Designing a minibinder against a DUF4442 protein

A phenylalanine lies at one end of a helical patch of methionines and glutamines on our target, a DUF4442 domain-containing protein from Pseudomonadota. Every structure and binding effect here is computed rather than measured.

Target sequence: MSQMMQMYQQVGPAQFSAMIGQFAPYFASIAPQFVELRPGYAEVTFPKRREVLNHIGTVHAIALCNAAELAAGTMTDASIPAGHRWIPRGMTVEYLAKATGDVRAVADGSQIDWQATGNLVVPVVAYVDDKPVFRAEITMYVSQA

Starting binder, 75 residues: NKELVELMAKFLHEYFPVFSKEERRKILEEIADAKDPEKAYKKIAKRLREALGDKSERLRNILKIYLNVLKEKNQ

Structure prediction before any mutation:
């Protein structure tokens, strides 16, 4: 079990979310809250608020990317075998609809072979009121340490 | 609380290596073992602010999170 996953289990979702903000301040910019973190799954929410809006008053595309990277990164860390490491290598995104409310970003790794090394493609979908507004594929380079 | 102290001490080492492992453990135990953990935290936070100024802000915030976890576990 990764140290991040152990911390999540020991401190719970609310305090884990606060800790992430202290160690990775840019993630704090969206005020993220973990709903769940486990091997093969991560779910993160963040509120629609002034600090994450674009000039039109909807959630900024980069705030959506922020949440996607947070969900994908924490899920990858929780899912890869002990002794393996990961680094993000790229992200492709599709904007499906205007994000007009609070956001829920879901990383679903159920179809990923976490025992593999090399480039793993990690999918994230973000929702507003259960409607998909954003989709990302994040390439994680996984290697044996 | 021993598992939490060890996990926090290890986590702080990766991000705040200014203190030795023993010093980090001592600070965490002083808060966890105090009769009034909030008062112990405030005293430690004040000393850190006086010694390190604004450079101690993240450490003080993490210790506050740790205090909140201890309060949640005290049932």
């Amino acid at each position: 079990m990764s140290q991040m996953m152990q911390m999540y289990q020991q401190v719970g979702p609310a305090q884990f979310s606060a800790m992430i903000g202290q160690f990775a301040p840019y993630f704090a910019s969206i005020a993220p809250q973990f709903v769940e973190l486990r091997p093969g799954y991560a779910e993160v929410t963040f509120p629609k608020r002034r600090e994450v809006l674009n000039h039109i008053g909807t959630v900024h595309a980069i705030a959506l990317c922020n949440a996607a990277e947070l969900a994908a990164g924490t899920m990858t860390d929780a899912s890869i075998p002990a002794g393996h490491r990961w680094i993000p290598r790229g992200m492709t995104v599709e904007y499906l609809a205007k994000a007009t409310g609070d956001v829920r970003a879901v990383a679903d790794g159920s179809q990923i072979d976490w025992q593999a090394t090399g480039n793993l493609v990690v999918p994230v979908v973000a929702y507003v009121d259960d409607k998909p507004v954003f989709r990302a594929e994040i390439t994680m380079y996984v290697s044996q340490a | 609380n021993k598992e939490l102290v060890e996990l926090m001490a290890k986590f702080l080492h990766e991000y705040f290596p200014v203190f030795s492992k023993e010093e980090r453990r001592k600070i965490l135990e002083e808060i966890a073992d105090a009769k009034d953990p909030e008062k112990a935290y405030k005293k430690i936070a004040k000393r850190l602010r006086e010694a390190l100024g604004d450079k101690s802000e993240r450490l003080r915030n993490i210790l506050k999170i740790y205090l909140n976890v201890l309060k949640e576990k005290n049932q």

That phenylalanine is target Phe23, and the binder meets the patch mainly through helices 1 and 4. Substitutions always belong to the binder, and target residues are labelled as such. Each candidate is made from, and compared with, the baseline, meaning the best design so far.

What affinity change should we expect from Met8Asn/Phe16Ile/Asn61Thr/Glu72Trp? Met8 rests on target Met7 and Met19, and loop residue Phe16 on target Phe23. Asn61 and Glu72 hydrogen-bond to target Gln22 and Gln15, respectively.

Prediction: a large decrease. No reliable pose emerges. A polar asparagine among methionines could be costly, as could disturbing the hydrogen bonds.

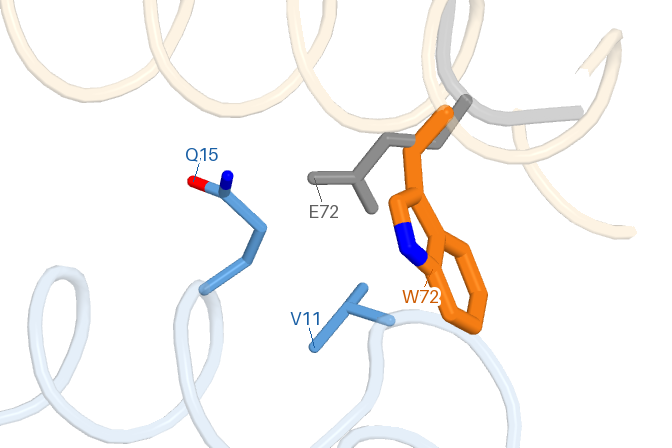
Glu72Trp overlaid on the baseline pose, with the old side chain gray, the new one orange, and target Val11 and Gln15 blue. These views use one predicted model apiece and draw its polar contacts as dashes; the text goes by what most predictions agree on, which may be fewer bonds.

Would Leu7Thr/Asn61Gln/Ile65Gln/Glu72Leu make the complex more or less stable? Besides those same hydrogen-bonding residues, this replaces Leu7, against target Gln6, Met7 and Gln10, and Ile65, against target Gln15, Ala18 and Met19.

Prediction: much less stable. Thr7 and Gln65 keep their neighbours, but positions 61, 72 and 73 lose hydrogen bonds, although Arg58 gains one. Polar side chains may be poor cover for the target's methionines.

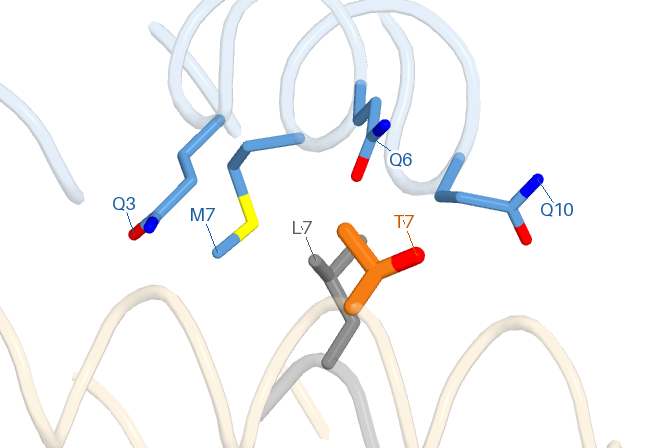
Leu7Thr among target Gln3, Gln6, Met7 and Gln10.

Does binding rise after Leu7Arg/Phe11Ser/Arg58Lys/Ile65Val? Phe11, a turn beyond Leu7 in helix 1, covers target Met7, Met19 and Phe23. In helix 4, Ile65 shares target Met19, and Arg58 grazes target Gln22.

Prediction: no, it falls sharply. The binder finds no convincing placement, plausibly because serine and valine remove nonpolar surface while arginine brings charge beside it.

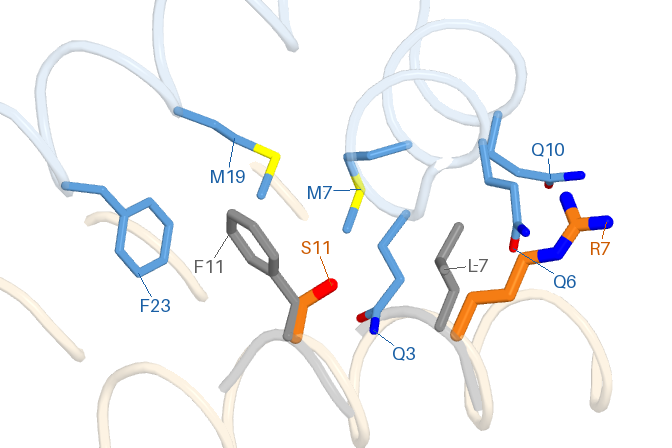
Leu7Arg/Phe11Ser overlaid on the baseline pose near target Met7, Met19 and Phe23.

Does Tyr15Phe/Arg58Asn/Ile62His give the target a stronger partner? Tyr15 leans on target Phe23, and Ile62, a turn beyond Arg58, meets target Gln22 and Phe23.

Prediction: no, a far weaker one. Its position is uncertain, but histidine's polar ring may be a poor replacement for isoleucine here.

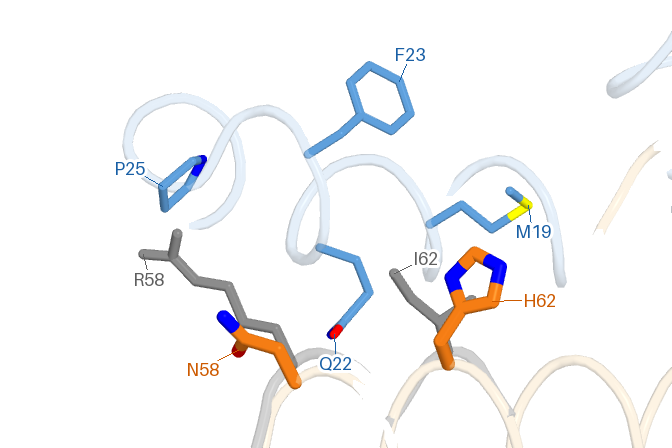
Arg58Asn/Ile62His near target Met19, Gln22 and Phe23.

Is Glu14Gln/Asn68His/Val69Phe tolerated without loss of affinity? Glu14 skims target Gln3, Asn68 skims target Gln15, and Val69 in helix 4 sits against target Val11 and Gln15.

Prediction: no, much affinity is lost. Without a dependable pose, we can only suspect that phenylalanine is too bulky for valine's place.

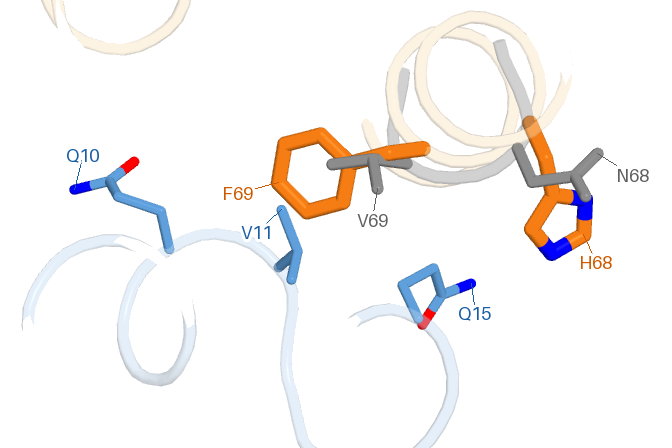
Asn68His/Val69Phe beside target Gln10, Val11 and Gln15.

How should affinity change with Leu4Val/Glu14Asp/Tyr15His/Arg58Asp? Only Tyr15 has a firm contact, with target Phe23. Leu4 brushes target Gln10 and Val11, and Glu14 and Arg58 are similarly peripheral.

Prediction: a large decrease. Asp14 gains a hydrogen bond to target Gln3, and His15 still meets target Phe23, but Ile62 leaves that ring. Poorer cover for the ring may outweigh the new bond.

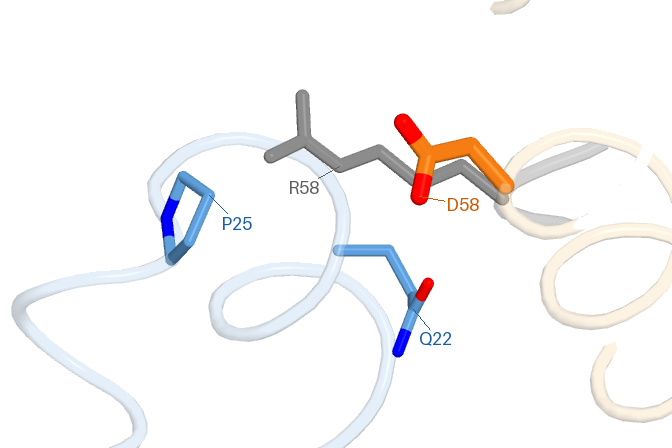
Arg58Asp near target Gln22 and Pro25.

With Lys10Ser/Ile62Met/Val69Met/Lys73Thr, would the complex be more or less stable? Lys10 touches target Gln3, Ile62 and Val69 supply helix 4 packing, and Lys73 hydrogen-bonds to the backbone of target Gln10.

Prediction: far less stable. No clear binding arrangement appears. Threonine may be too short to reach that backbone, and flexible methionines may fit less snugly than branched residues.

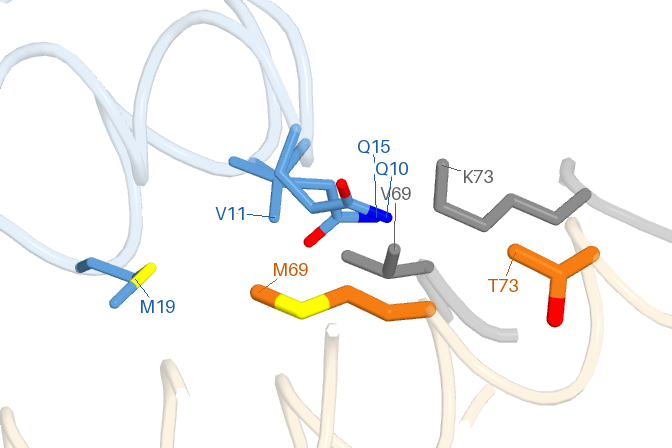
Val69Met/Lys73Thr near target Gln10, Val11 and Gln15.

Will binding rise with Met8Asp/Ile65Phe/Glu72Gln? Met8 and Ile65 approach target Met19 from different helices, while Glu72 bonds to target Gln15.

Prediction: no, it falls steeply. The pose is unreliable. Burying aspartate's charge among methionines is one plausible penalty, and crowding at position 65 is another.

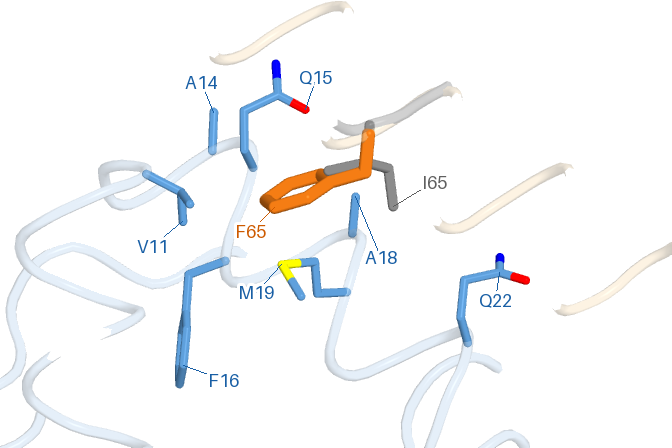
Ile65Phe overlaid on the baseline pose near target Gln15, Ala18 and Met19.

Could Lys10Tyr/Arg58Trp/Lys73Gln make a stronger partner than the baseline? The original residues are all positively charged and meet target Gln3, Gln22 and Gln10, respectively, Arg58 only lightly.

Prediction: no, a much weaker one. Yet Tyr10 and Gln73 preserve the old contacts, and Trp58 settles against target Gln22 and Phe23. The contacts do not explain this loss.

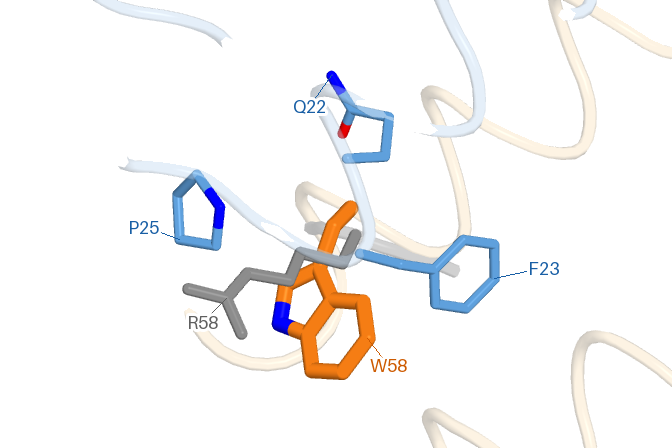
Arg58Trp beside target Gln22, Phe23 and Pro25.

Can the binder take Leu7Ser/Tyr15Val/Phe16Trp/Lys73Leu without losing affinity? Leu7 and Lys73 both engage target Gln10, while Tyr15 and Phe16 both touch target Phe23.

Prediction: no, the loss is large. No trustworthy pose remains. Serine offers little packing surface and leucine's side chain cannot hydrogen-bond, but the blame cannot be placed on one substitution.

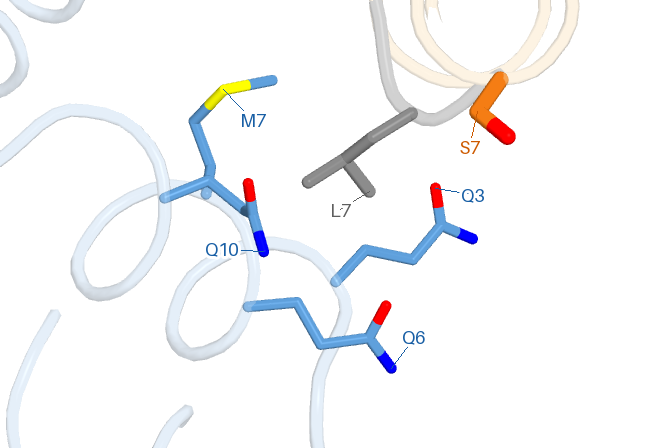
Leu7Ser overlaid on the baseline pose near target Gln6, Met7 and Gln10.

What is the expected affinity change for Leu7Ile/Glu14Arg/Asn68Glu/Lys73Arg? Leu7 lies against target Gln6, Met7 and Gln10, Lys73 bonds to that last residue's backbone, and Glu14 and Asn68 make only glancing contacts.

Prediction: an increase. Ile7 also reaches target Gln3, Arg73 bonds to both backbone and side chain of target Gln10, and Arg58 gains a bond to the backbone of target Phe23. These additions may explain the gain, since Arg14 and Glu68 hardly engage the target. All four substitutions enter the baseline.

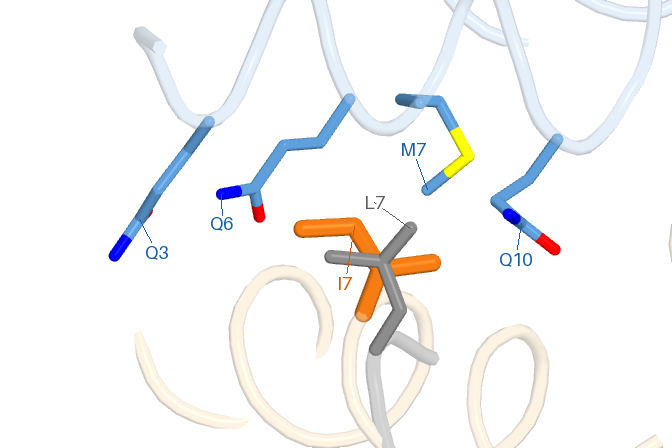
Leu7Ile among target Gln3, Gln6, Met7 and Gln10.

Would Arg58Pro/Ile65Val/Val69Ser/Glu72Ser leave this complex more or less stable? All lie in helix 4. Arg58 bonds to the backbone of target Gln22 and Phe23, and the others gather around target Gln15.

Prediction: much less stable. Pro58 and Ser72 lose the hydrogen bonds, Val65 loses target Ala18, and Ser69 merely grazes target Val11. The shorter side chains probably loosen the fit, and proline may disturb the helix.

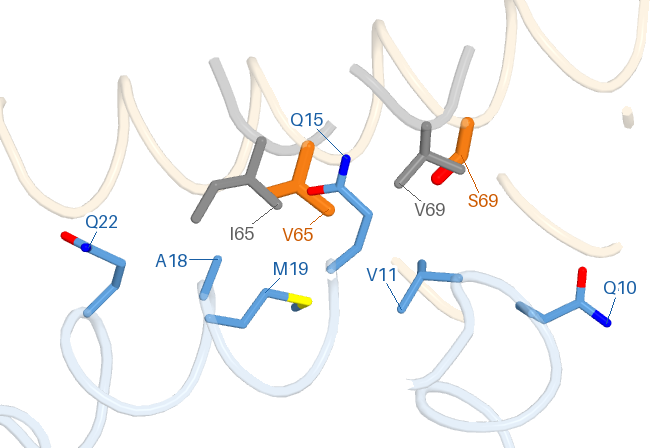
Ile65Val/Val69Ser facing target Val11, Gln15, Ala18 and Met19.

Does binding rise after Tyr15Phe/Glu68Gln/Arg73Val? Tyr15 contacts target Phe23, Glu68 brushes target Gln15, and Arg73 bonds to target Gln10.

Prediction: no, it falls sharply. Phe15 keeps its contact and Gln68 rests more fully on target Gln15, but Val73 makes no lasting contact. Losing arginine's hydrogen bonds is a likely contributor.

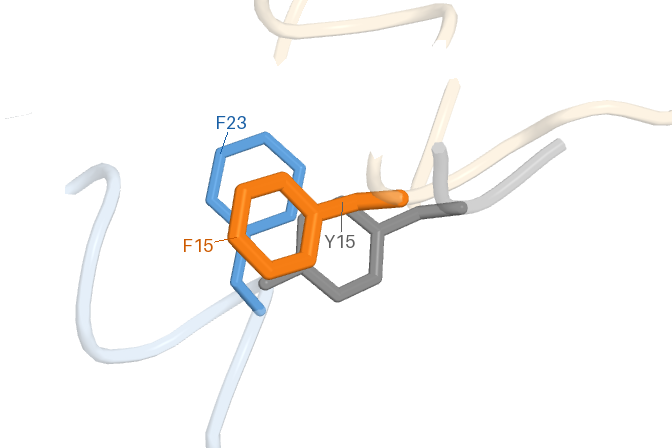
Tyr15Phe beside target Phe23.

Does the target get a stronger partner from Phe11Trp/Tyr15Val/Glu68Gln? In this baseline, Phe11 touches target Gln3, Met7 and Phe23, Tyr15 shares that ring, and Glu68 skims target Gln15.

Prediction: yes, a stronger partner. Trp11 spans target Met4, Met7, Phe16, Met19 and Phe23. Val15 still meets target Phe23, and Gln68 lies against target Gln15. The broad indole ring probably covers this nonpolar surface better, although its effect is not isolated. All three substitutions carry forward.

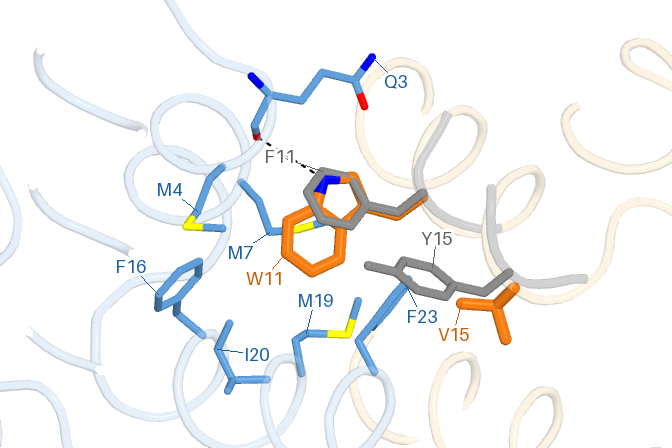
Phe11Trp/Tyr15Val with target Met4, Met7, Phe16, Met19 and Phe23.

Is Trp11Met/Leu28Ala/Lys71Ile tolerated without loss of affinity? Trp11 covers the nonpolar cluster, whereas Leu28 in helix 2 and Lys71 in helix 4 have no persistent target contact.

Prediction: no, much affinity is lost. Met11 reaches only target Met7 and Phe23. This supports the value of a broad ring, though the other substitutions could affect the binder's own fold.

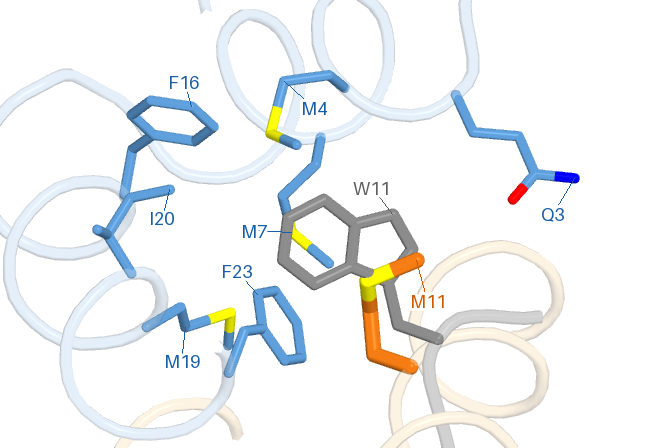
Trp11Met with target Met4, Met7, Phe16, Met19 and Phe23.

What should Glu3Leu/Arg14Lys/Val15Leu/Arg73Gly do to affinity? Glu3 and Arg73 now both hydrogen-bond to target Gln10, while Arg14 and Val15 rest on target Phe23.

Prediction: a large decrease. Leu3 touches target Gln10 without bonding, Leu15 retains target Phe23, and Lys14 and Gly73 disengage. Stripping polar partners from the target glutamine probably matters.

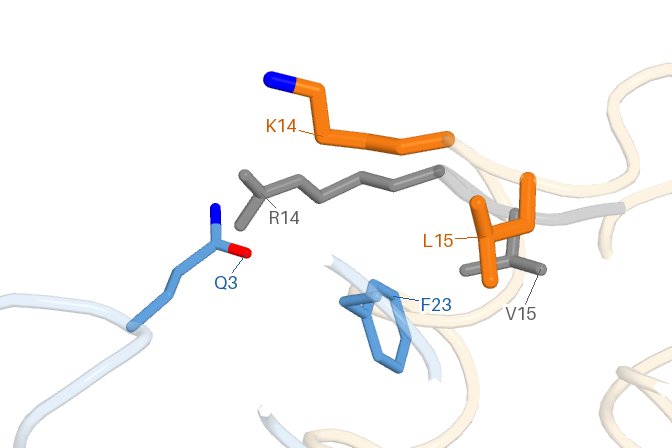
Arg14Lys/Val15Leu near target Gln3 and Phe23.

If Ile7Ala/Trp11Phe/Val15Tyr/Arg24Ile went in, would the complex be more or less stable? Ile7 and Trp11 share target Met7, Val15 meets target Phe23, and Arg24 in helix 2 has no regular target partner.

Prediction: less stable. Ala7 loses target Gln3 and Met7, and Phe11 misses target Phe16 and Met19. A new salt bridge from Arg14 to target Asp77 apparently cannot offset the thinner packing.

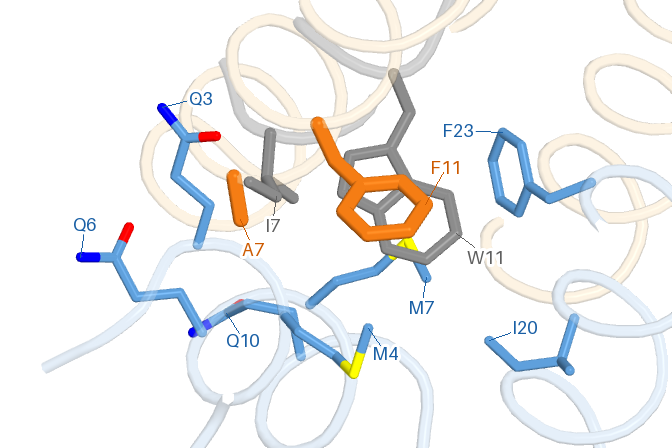
Ile7Ala/Trp11Phe near target Met4, Met7, Gln10 and Phe23.

Does binding rise with Val15Phe/Phe19Ala/Ile62Val? Val15 touches target Phe23, Ile62 now meets target Met19 and Gln22, and loop residue Phe19 has no sustained target contact.

Prediction: no, it stays about flat. Phe15 adds target Gln22 and Val62 keeps isoleucine's partners, suggesting some latitude for nonpolar residues here. The baseline is unchanged.

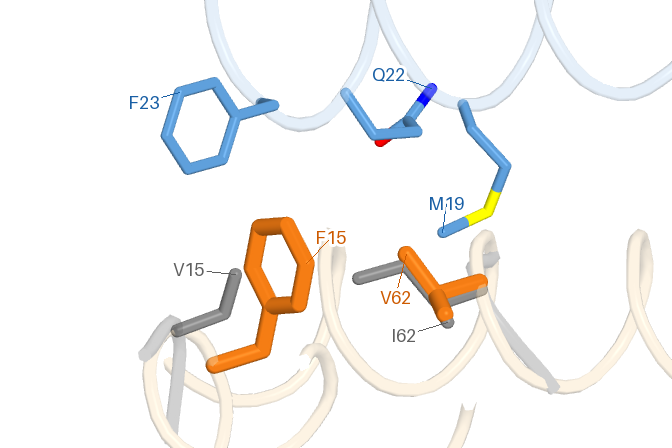
Val15Phe/Ile62Val beside target Met19, Gln22 and Phe23.

The best design overall therefore carries Leu7Ile/Phe11Trp/Glu14Arg/Tyr15Val/Asn68Gln/Lys73Arg. It is predicted to bind far better than the start, with a confidently modelled interface.

Final binder: NKELVEIMAKWLHRVFPVFSKEERRKILEEIADAKDPEKAYKKIAKRLREALGDKSERLRNILKIYLQVLKERNQ

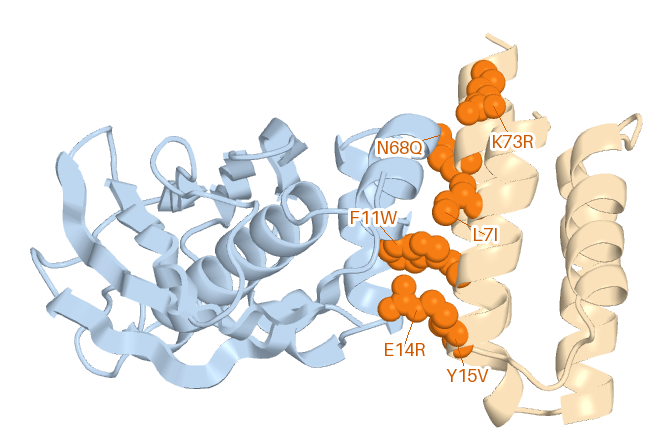
The final complex, with the target pale blue, the binder pale orange, and side chains that differ from the start as orange spheres.

So what does this target want? In helix 1, the predictions favor tryptophan at binder position 11, spread over the target's methionines and phenylalanines and supported by Ile7 and Met8. Position 15 covers target Phe23, where valine or phenylalanine can serve in designs with Trp11. In helix 4, they favor branched nonpolar residues: isoleucine or valine at 62, isoleucine at 65 and valine at 69.

Around that core, the predictions favor polar partners for the glutamines: Glu3 and Arg73 for target Gln10, Arg58 and Asn61 for target Gln22, and Gln68 against target Gln15. Because substitutions come in groups, each preference is an inference. Taken together, the predictions favor avoiding polar or tiny residues in the core, bulky rings at 65 and 69, and short or nonpolar side chains at 73.